The target was a PRC-barrel domain-containing protein from Eubacteriales, possibly just one domain of it: MRIGDMKHKEVINTIDGSRLGYVCDVEIDWTTGRVKTLIIPGPSKMMGLFGRELEYVVPWSNIKKVGEDIILVELATEEFLQEAKF

The starting binder was an antibody Fv: VH: QVQLQQSGPRLVRPSQTLSLTCAISGDSITSDLTFWSWIRQSPSRGLEWLGRTFYLEEWDNDYAVSVKSRITVNPDTSRNQFTLQLNSVTPEDTALYYCARRSGPKEPGSAGYFDYWGQGTLVTVSS VL: QSALTQPASVSGSPGQSITISCTGTSSDVISLNNVNWYQQHPDKAPKVLLYEVSKRPSGVSSRFSGSKSGNTASLTISGLQAEDQADYHCSSPARKEGTVFGGGTKLTVL

A model of the two together, with the target as the first chain:
């Protein structure tokens, strides 16, 4: 599987049944070569021009399954929602 | 429109297996982002979620830690129903058992809720 | 033993407003942003009143409203009516239990 293939997969949180959206980026641990987190765009923290973009930062350990068209995750807290790094 | 109809024995002896069935009409057990659940209620513990089965590309299950070693929830797509099996019951498993559908708004960040419930089955565990 | 704590009972007179609290007491509670409220009349299955703290499903009266502050979600019933006498349960997603329910609150209309 290529990392680009993950961008076609919808991330679904099985704890609450919510659709988080599609993977837009990944973080890699360069020392091990392993995927560290999946990045999914989140909602805007504030309206319009004054808010920062939010994103879901999902650790690999929170992935339950990687399917053909979906990625199942188990996110227990909103702590995984962070301001986007640009 | 959606109806959940429960069936199964109402008296179970200690150490036996509690077995209940929930038949679904007005919806498909394979419906997207729909979680088919068992919940029980007792005066001492209130409402207690036990487990669920759901279909997202394949069947999967989640079970409450308190019963995980004893519980199985199985789908039956041909009959559009799902079952609860709870092994090695004790009198503490005496409760009113409900099946329920967890569904609701399908938007990012939106959780569902239990929108349809079975009629309830009072199961007594006694000699 | 619930990670969500509710008062055992609440009472009010017709026409008054009452509030039922639901307080998270464990790190296992995922988020109070997804607190649901269920009404349960005797011998009936629970029926959802509110989801995501304050949202009402179609057909639920605007007399039922919800809020949260800190680690506590609240259900407010305004214009209390006799048929509001029931048990009320809060719930939240939880990591280890799928869904956790509060212990329930019995509302008595005087």
């Amino acid at each position: 599987m290529r990392i680009g293939d993950m961008k076609h997969k919808e991330v679904i949180n099985t704890i609450d049944g919510s659709r988080l959206g599609y993977v837009c980026d990944v973080e890699i641990d360069w020392t091990t070569g392993r995927v560290k987190t999946l990045i999914i765009p989140g909602p805007s923290k504030m309206m319009g021009l004054f808010g920062r973009e939010l994103e879901y930062v999902v650790p690999w350990s929170n992935i339950k399954k990687v399917g053909e068209d979906i990625i199942l995750v188990e996110l227990a807290t909103e702590e995984f929602l962070q301001e986007a790094k640009f | 429109q959606v109806q959940l109809q429960q069936s199964g024995p109402r008296l179970v002896r200690p150490s036996q297996t509690l077995s209940l069935t929930c038949a679904i009409s007005g919806d498909s057990i394979t419906s997207d982002l729909t979680f088919w659940s068992w919940i029980r209620q007792s005066p001492s513990r209130g409402l207690e979620w036990l487990g669920r089965t759901f279909y997202l590309e394949e069947w999967d299950n989640d079970y409450a830690v308190s019963v995980k070693s004893r519980i199985t929830v199985n789908p039956d797509t041909s009959r559009n129903q799902f079952t609860l099996q709870l092994n090695s019951v004790t009198p503490e498993d005496t409760a009113l058992y409900y099946c329920a559908r967890r569904s609701g708004p399908k938007e990012p960040g939106s959780a569902g809720y239990f929108d349809y419930w079975g009629q309830g089955t009072l199961v007594t565990v006694s000699s | 033993q619930s990670a969500l704590t509710q008062p055992a009972s609440v009472s009010g007179s017709p026409g008054q407003s009452i509030t039922i609290s639901c307080t998270g007491t464990s790190s296992d509670v995922i988020s109070l942003n997804n607190v649901n409220w269920y009404q349960q009349h005797p011998d009936k299955a629970p029926k959802v009143l509110l989801y995501e703290v304050s949202k009402r499903p179609s057909g639920v009266s605007s007399r039922f409203s919800g809020s949260k502050s800190g680690n506590t979600a609240s259900l407010t019933i305004s214009g209390l009516q006799a048929e509001d006498q029931a048990d009320y349960h809060c719930s939240s997603p939880a990591r280890k239990e799928g869904t956790v329910f509060g212990g329930g609150t019995k509302l008595t209309v005087l």

The site centered on the target's stretch from E10 to R19, where two strand segments flank a loop containing T14, I15 and D16. It also took in strand residues K64, K65, I70 and L72, the G67–D69 loop, and A76 and helical E78.

Antibody residues carry a VH or VL prefix and are numbered sequentially along each chain; residues without a prefix belong to the target. Every complex here was modeled, and every binding outcome is a prediction rather than a measurement. Each design was built on the best one so far, called the template.

## Design 1: VL N34Y

VL N34Y enlarged a CDR-L1 residue that had no consistent contact with the target. The substitution left the predicted interaction about the same, and the template was unchanged. The tyrosine only grazed D16, T77 and E78, while VL R95 lost its contact with A76.

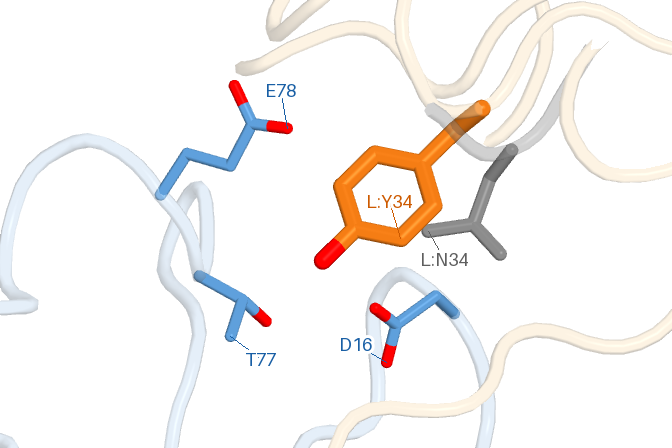
VL N34Y, with the old side chain in gray, the new one in orange and target residues D16, T77 and E78 in blue. Here and below, any dashes link polar atoms that lie close in one sampled model; only those that persist from model to model count as bonds in the text.

## Design 2: VH L33I

VH L33I reshaped a CDR-H1 side chain that rested against I12 and R19. Predicted binding was roughly equal to the template's, so leucine stayed. Isoleucine reached the same two residues, apparently doing the same job, although VH F54 lost contact with T14.

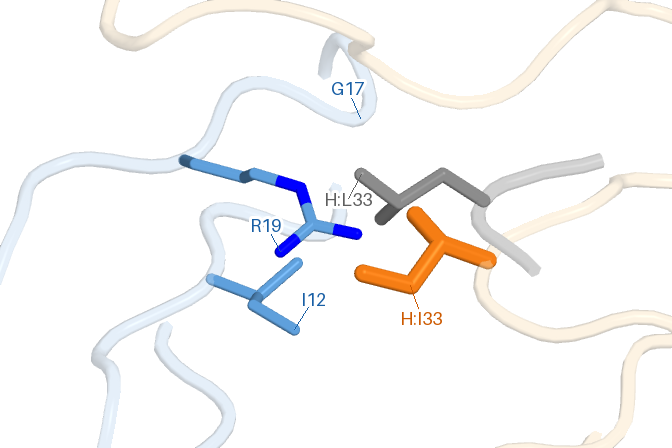
VH L33I beside target residues I12, G17 and R19.

## Design 3: VL P93R

VL P93R replaced a CDR-L3 proline that sat against I15. Predicted affinity came out flat, and the substitution was dropped. Arginine still met I15. Elsewhere, VH P108 gained contacts with S18, L20 and Y56, while VL N33 and VL R95 lost packing against E78 and A76, respectively. These changes may have canceled out.

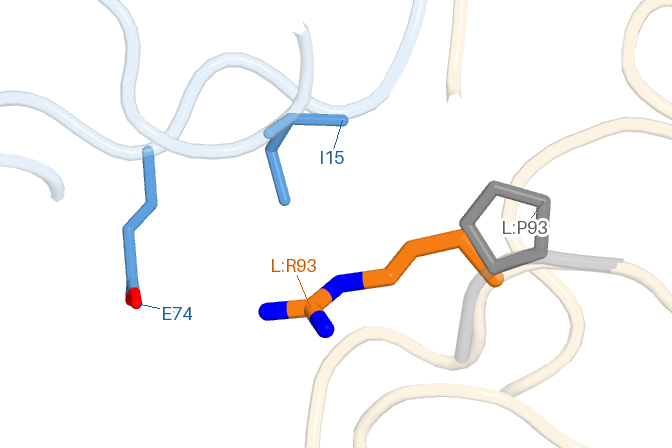
VL P93R with target residues I15 and E74, the old binder overlaid on the new pose.

## Design 4: VL I30H

VL I30H put a more polar ring where isoleucine had touched A76. It made for an essentially unchanged binder in the model and was not kept. Histidine just brushed T77, but VL R95 gained a salt bridge to E79, perhaps offsetting the lost packing.

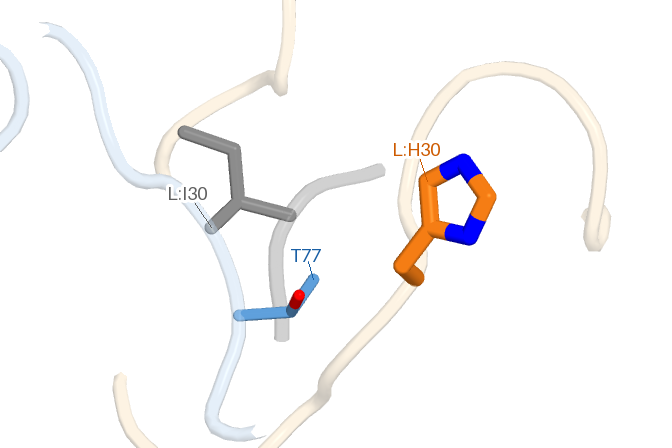
VL I30H near target residue T77, the old binder overlaid on the new pose.

## Design 5: VH D32Y + VL N34T

VH D32Y + VL N34T replaced an aspartate that formed a salt bridge with R19 and an asparagine with no regular target partner. The pair strengthened the predicted interaction and became the template.

VH Y32 hydrogen-bonded to E10, while VL T34 made no lasting contact. VH L56 lost its contact with I12, and VH D60 its salt bridge to K65. A neutral hydrogen-bond donor may suit the neighborhood of acidic E10 better than aspartate, but neither substitution was tested alone.

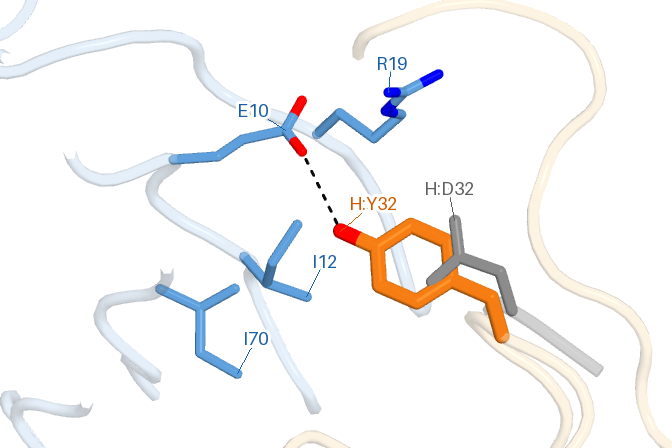
VH D32Y among target residues E10, I12, R19 and I70.

## Design 6: VH Y32Q + VH E57D

VH Y32Q + VH E57D changed E10's partner and shortened a CDR-H2 glutamate. That glutamate lay along G67–I70 and hydrogen-bonded to the backbone of E68, D69 and I70. Predicted binding was far worse than the template's, and the pair was discarded.

The model could not place the antibody reliably, leaving no new contacts to read. Aspartate may have been too short to reach the backbone, though losing the tyrosine could also have mattered.

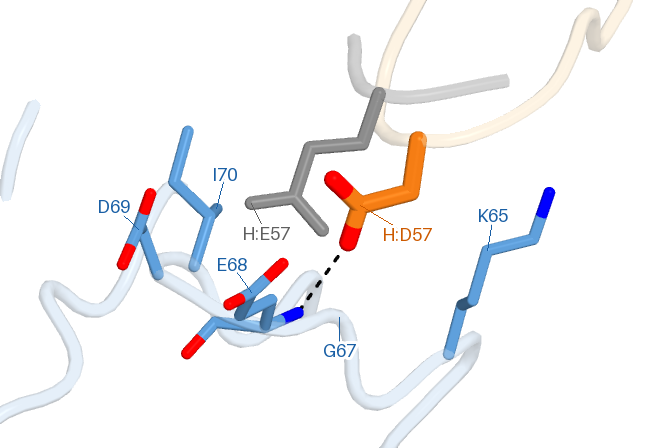
VH E57D with target residues K65, G67, E68, D69 and I70.

## Design 7: VH F35S

VH F35S removed a CDR-H1 ring that lay against G17. Predicted affinity fell sharply, so phenylalanine stayed. No trustworthy pose emerged. Glycine leaves its backbone open for a flat ring to cover, which a small, polar serine probably could not do.

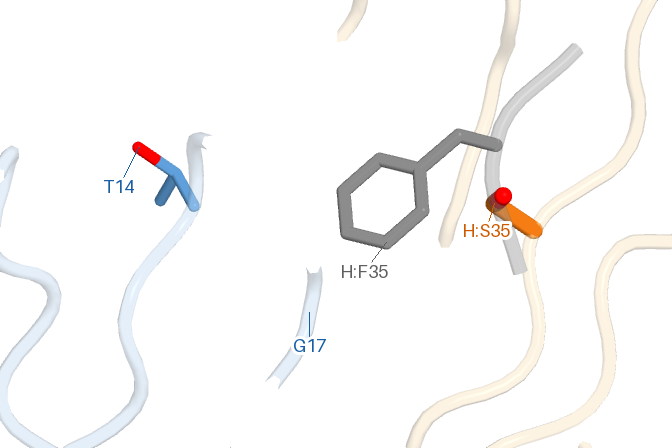
VH F35S beside target residues T14 and G17.

## Design 8: VH Y32N + VH F35Y

VH Y32N + VH F35Y shortened the side chain bonded to E10 and added a hydroxyl to the ring on G17. Together they made for a much poorer predicted binder and were set aside. The binding geometry was uncertain. The hydroxyl may have lacked room, or asparagine may have fallen short of E10; this design could not separate the two.

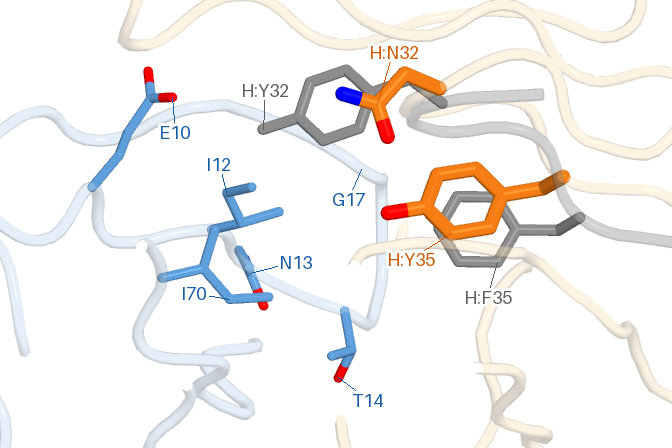
VH Y32N + VH F35Y with target residues E10, I12, N13, T14, G17 and I70.

## Design 9: VH L56I + VH P108S

VH L56I + VH P108S altered a CDR-H2 leucine touching L72 and a CDR-H3 proline that skimmed R19. The predicted interaction hardly moved, and the template stood. VH I56 contacted I12, I70 and L72, and VH S108 hydrogen-bonded to the R19 backbone. The contacts did not explain why these additions brought no gain.

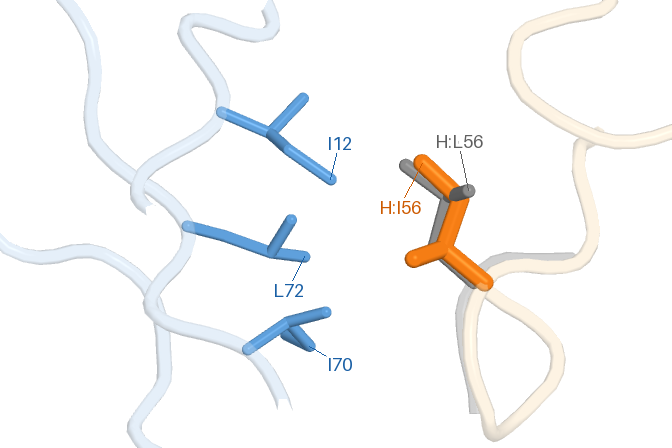
VH L56I beside target residues I12, I70 and L72.

## Design 10: VH L56I + VL K96R

VH L56I + VL K96R paired the same change next to L72 with one at a CDR-L3 lysine that had no stable target contact. Predicted binding about matched the template's, and neither was retained. VH I56 touched I70 and L72, while VL R96 remained unengaged. Both substitutions preserved the side chain's character, which may be why little changed.

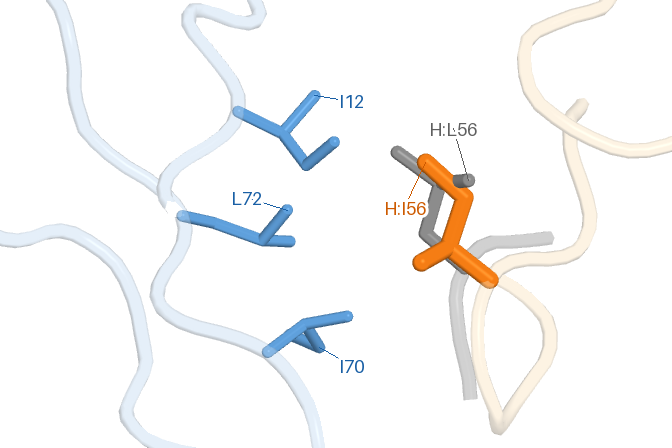
VH L56I with target residues I12, I70 and L72.

## Design 11: VH R52L

VH R52L removed a CDR-H2 arginine that hydrogen-bonded to the T14 backbone. Predicted affinity rose, and this became the template.

Leucine had no persistent target contact, but VH R102 took over the bond to T14. VH L56 also regained I12, and VH P108 settled against R19. The benefit was probably indirect, perhaps from relieving crowding or repulsion between two arginines near one loop.

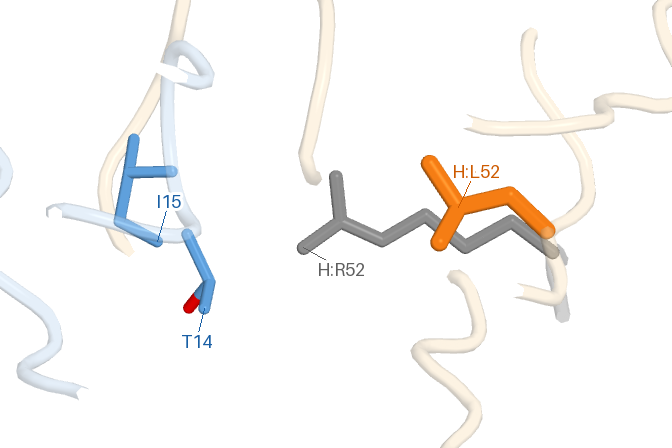
VH R52L near target residues T14 and I15.

## Design 12: VH L33V

VH L33V trimmed the leucine on I12 and R19 by one carbon. It made for a better predicted binder and was carried forward.

Valine kept both contacts, and neighboring VH Y32 now also pressed against I12 and R19. VL I30 gained contact with A76, while VH K106 and VH P108 lost their interactions with R19. The smaller side chain may have made room for the tyrosine. The earlier isoleucine was no smaller than leucine and had been tested beside VH D32.

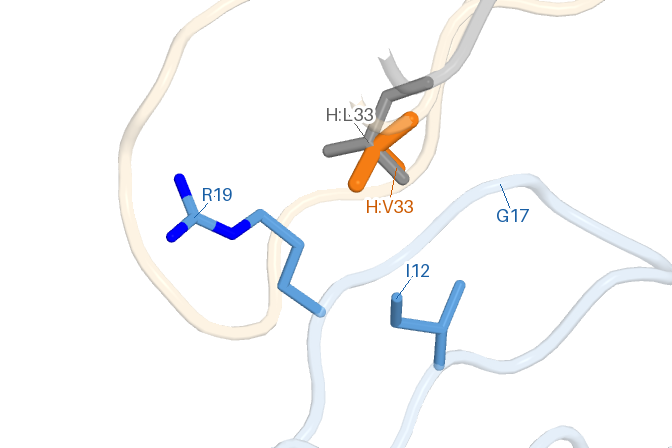
VH L33V beside target residues I12, G17 and R19.

## Design 13: VH E57R

VH E57R reversed the charge of the glutamate that bonded to the E68–I70 backbone, close to acidic D69. Predicted binding was far below the template's, so glutamate stayed. The model found no dependable pose. Although a positive charge looked complementary to D69, fitting the backbone probably mattered more.

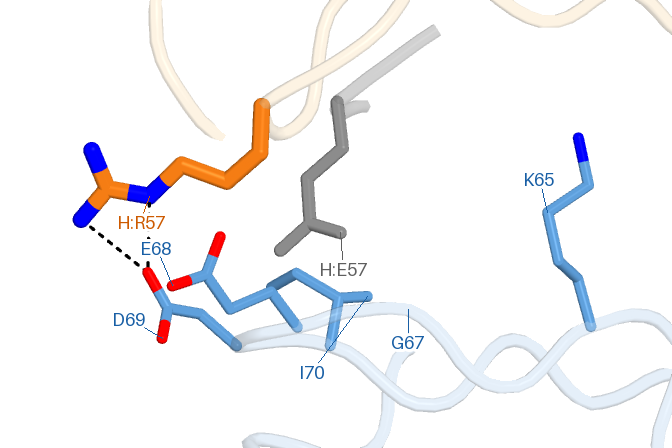
VH E57R with target residues K65, G67, E68, D69 and I70.

## Design 14: VH L52R + VH R102F

VH L52R + VH R102F put arginine back in place of the unengaged leucine and replaced the CDR-H3 arginine, which touched D16 and bonded to the T14 and I15 backbone. The pair strengthened the predicted interaction and became the template.

VH R52 resumed its bond to T14, and VH F102 lay against D16. This fit the idea that the loop preferred one arginine to two, though the individual contributions were not isolated.

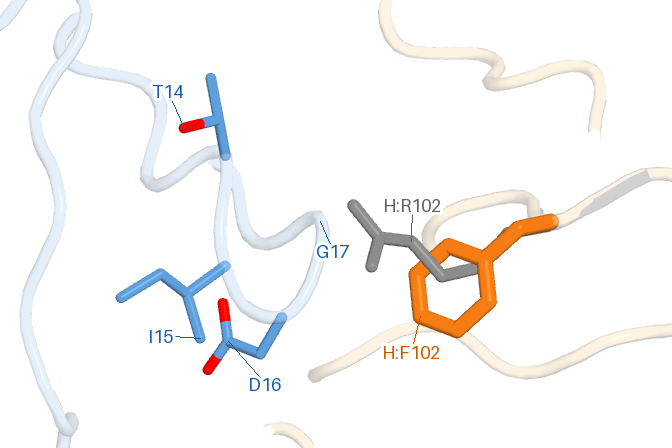
VH R102F beside target residues T14, I15, D16 and G17.

## Design 15: VH R52F

VH R52F exchanged the arginine bonded to T14 for an aromatic ring. Predicted affinity went down, and the template held. The ring made only glancing contact with T14, although VH F54 gained packing there. Unlike in design 11, VH position 102 had no arginine to take over the hydrogen bond, which likely explained the loss.

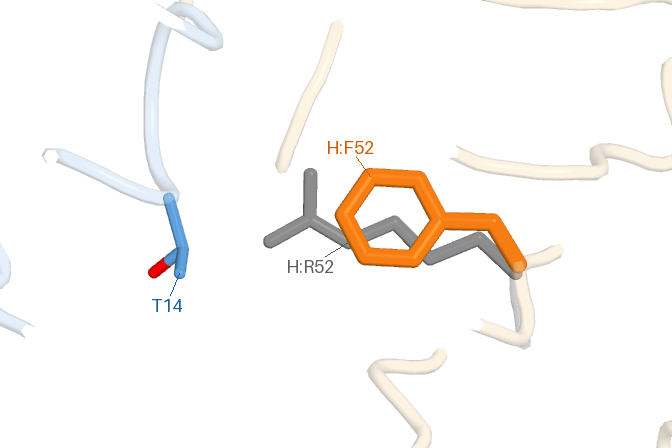
VH R52F next to target residue T14.

## The best design

Design 14 ranked highest, with far better predicted binding than the start and a confidently modeled interface. It carried VH D32Y + VH L33V + VH R102F + VL N34T.

Its sequence was: VH: QVQLQQSGPRLVRPSQTLSLTCAISGDSITSYVTFWSWIRQSPSRGLEWLGRTFYLEEWDNDYAVSVKSRITVNPDTSRNQFTLQLNSVTPEDTALYYCARFSGPKEPGSAGYFDYWGQGTLVTVSS VL: QSALTQPASVSGSPGQSITISCTGTSSDVISLNTVNWYQQHPDKAPKVLLYEVSKRPSGVSSRFSGSKSGNTASLTISGLQAEDQADYHCSSPARKEGTVFGGGTKLTVL

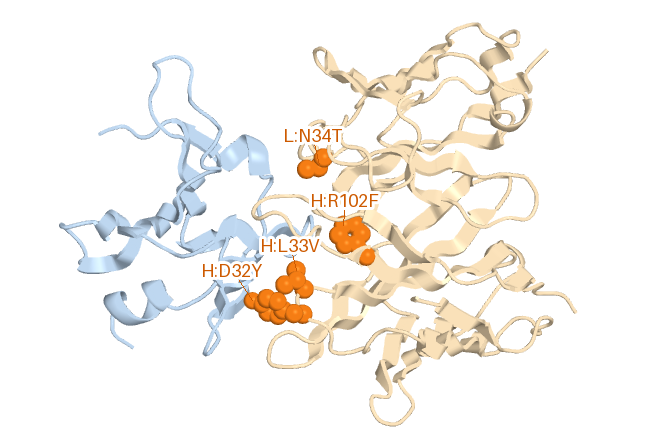
The final complex, with the target in pale blue, the binder in pale orange and side chains that differ from the start as orange spheres.

## What this target wants

The predictions favored phenylalanine at VH 35 over G17 and glutamate at VH 57 along the E68–I70 backbone. They also favored a small hydrophobic valine at VH 33, sharing I12 and R19 with a VH 32 tyrosine that reached E10. The T14 backbone seemed best served by a single arginine, with the top design placing it at VH 52 and laying VH F102 against D16.

Around that core, acidic VH E58 paired with K65, and VH D60 and VH D62 with K64, though none was varied. VL N33 bonded to E78, while VL I30 and VL P93 covered I15 from positions that had tolerated substitution.

The predictions argued against serine at VH 35, arginine at VH 57, and leaving T14 without its hydrogen-bond donor. Tyrosine at VH 35, aspartate at VH 57 and amide side chains at VH 32 also looked risky, but were tested only in pairs.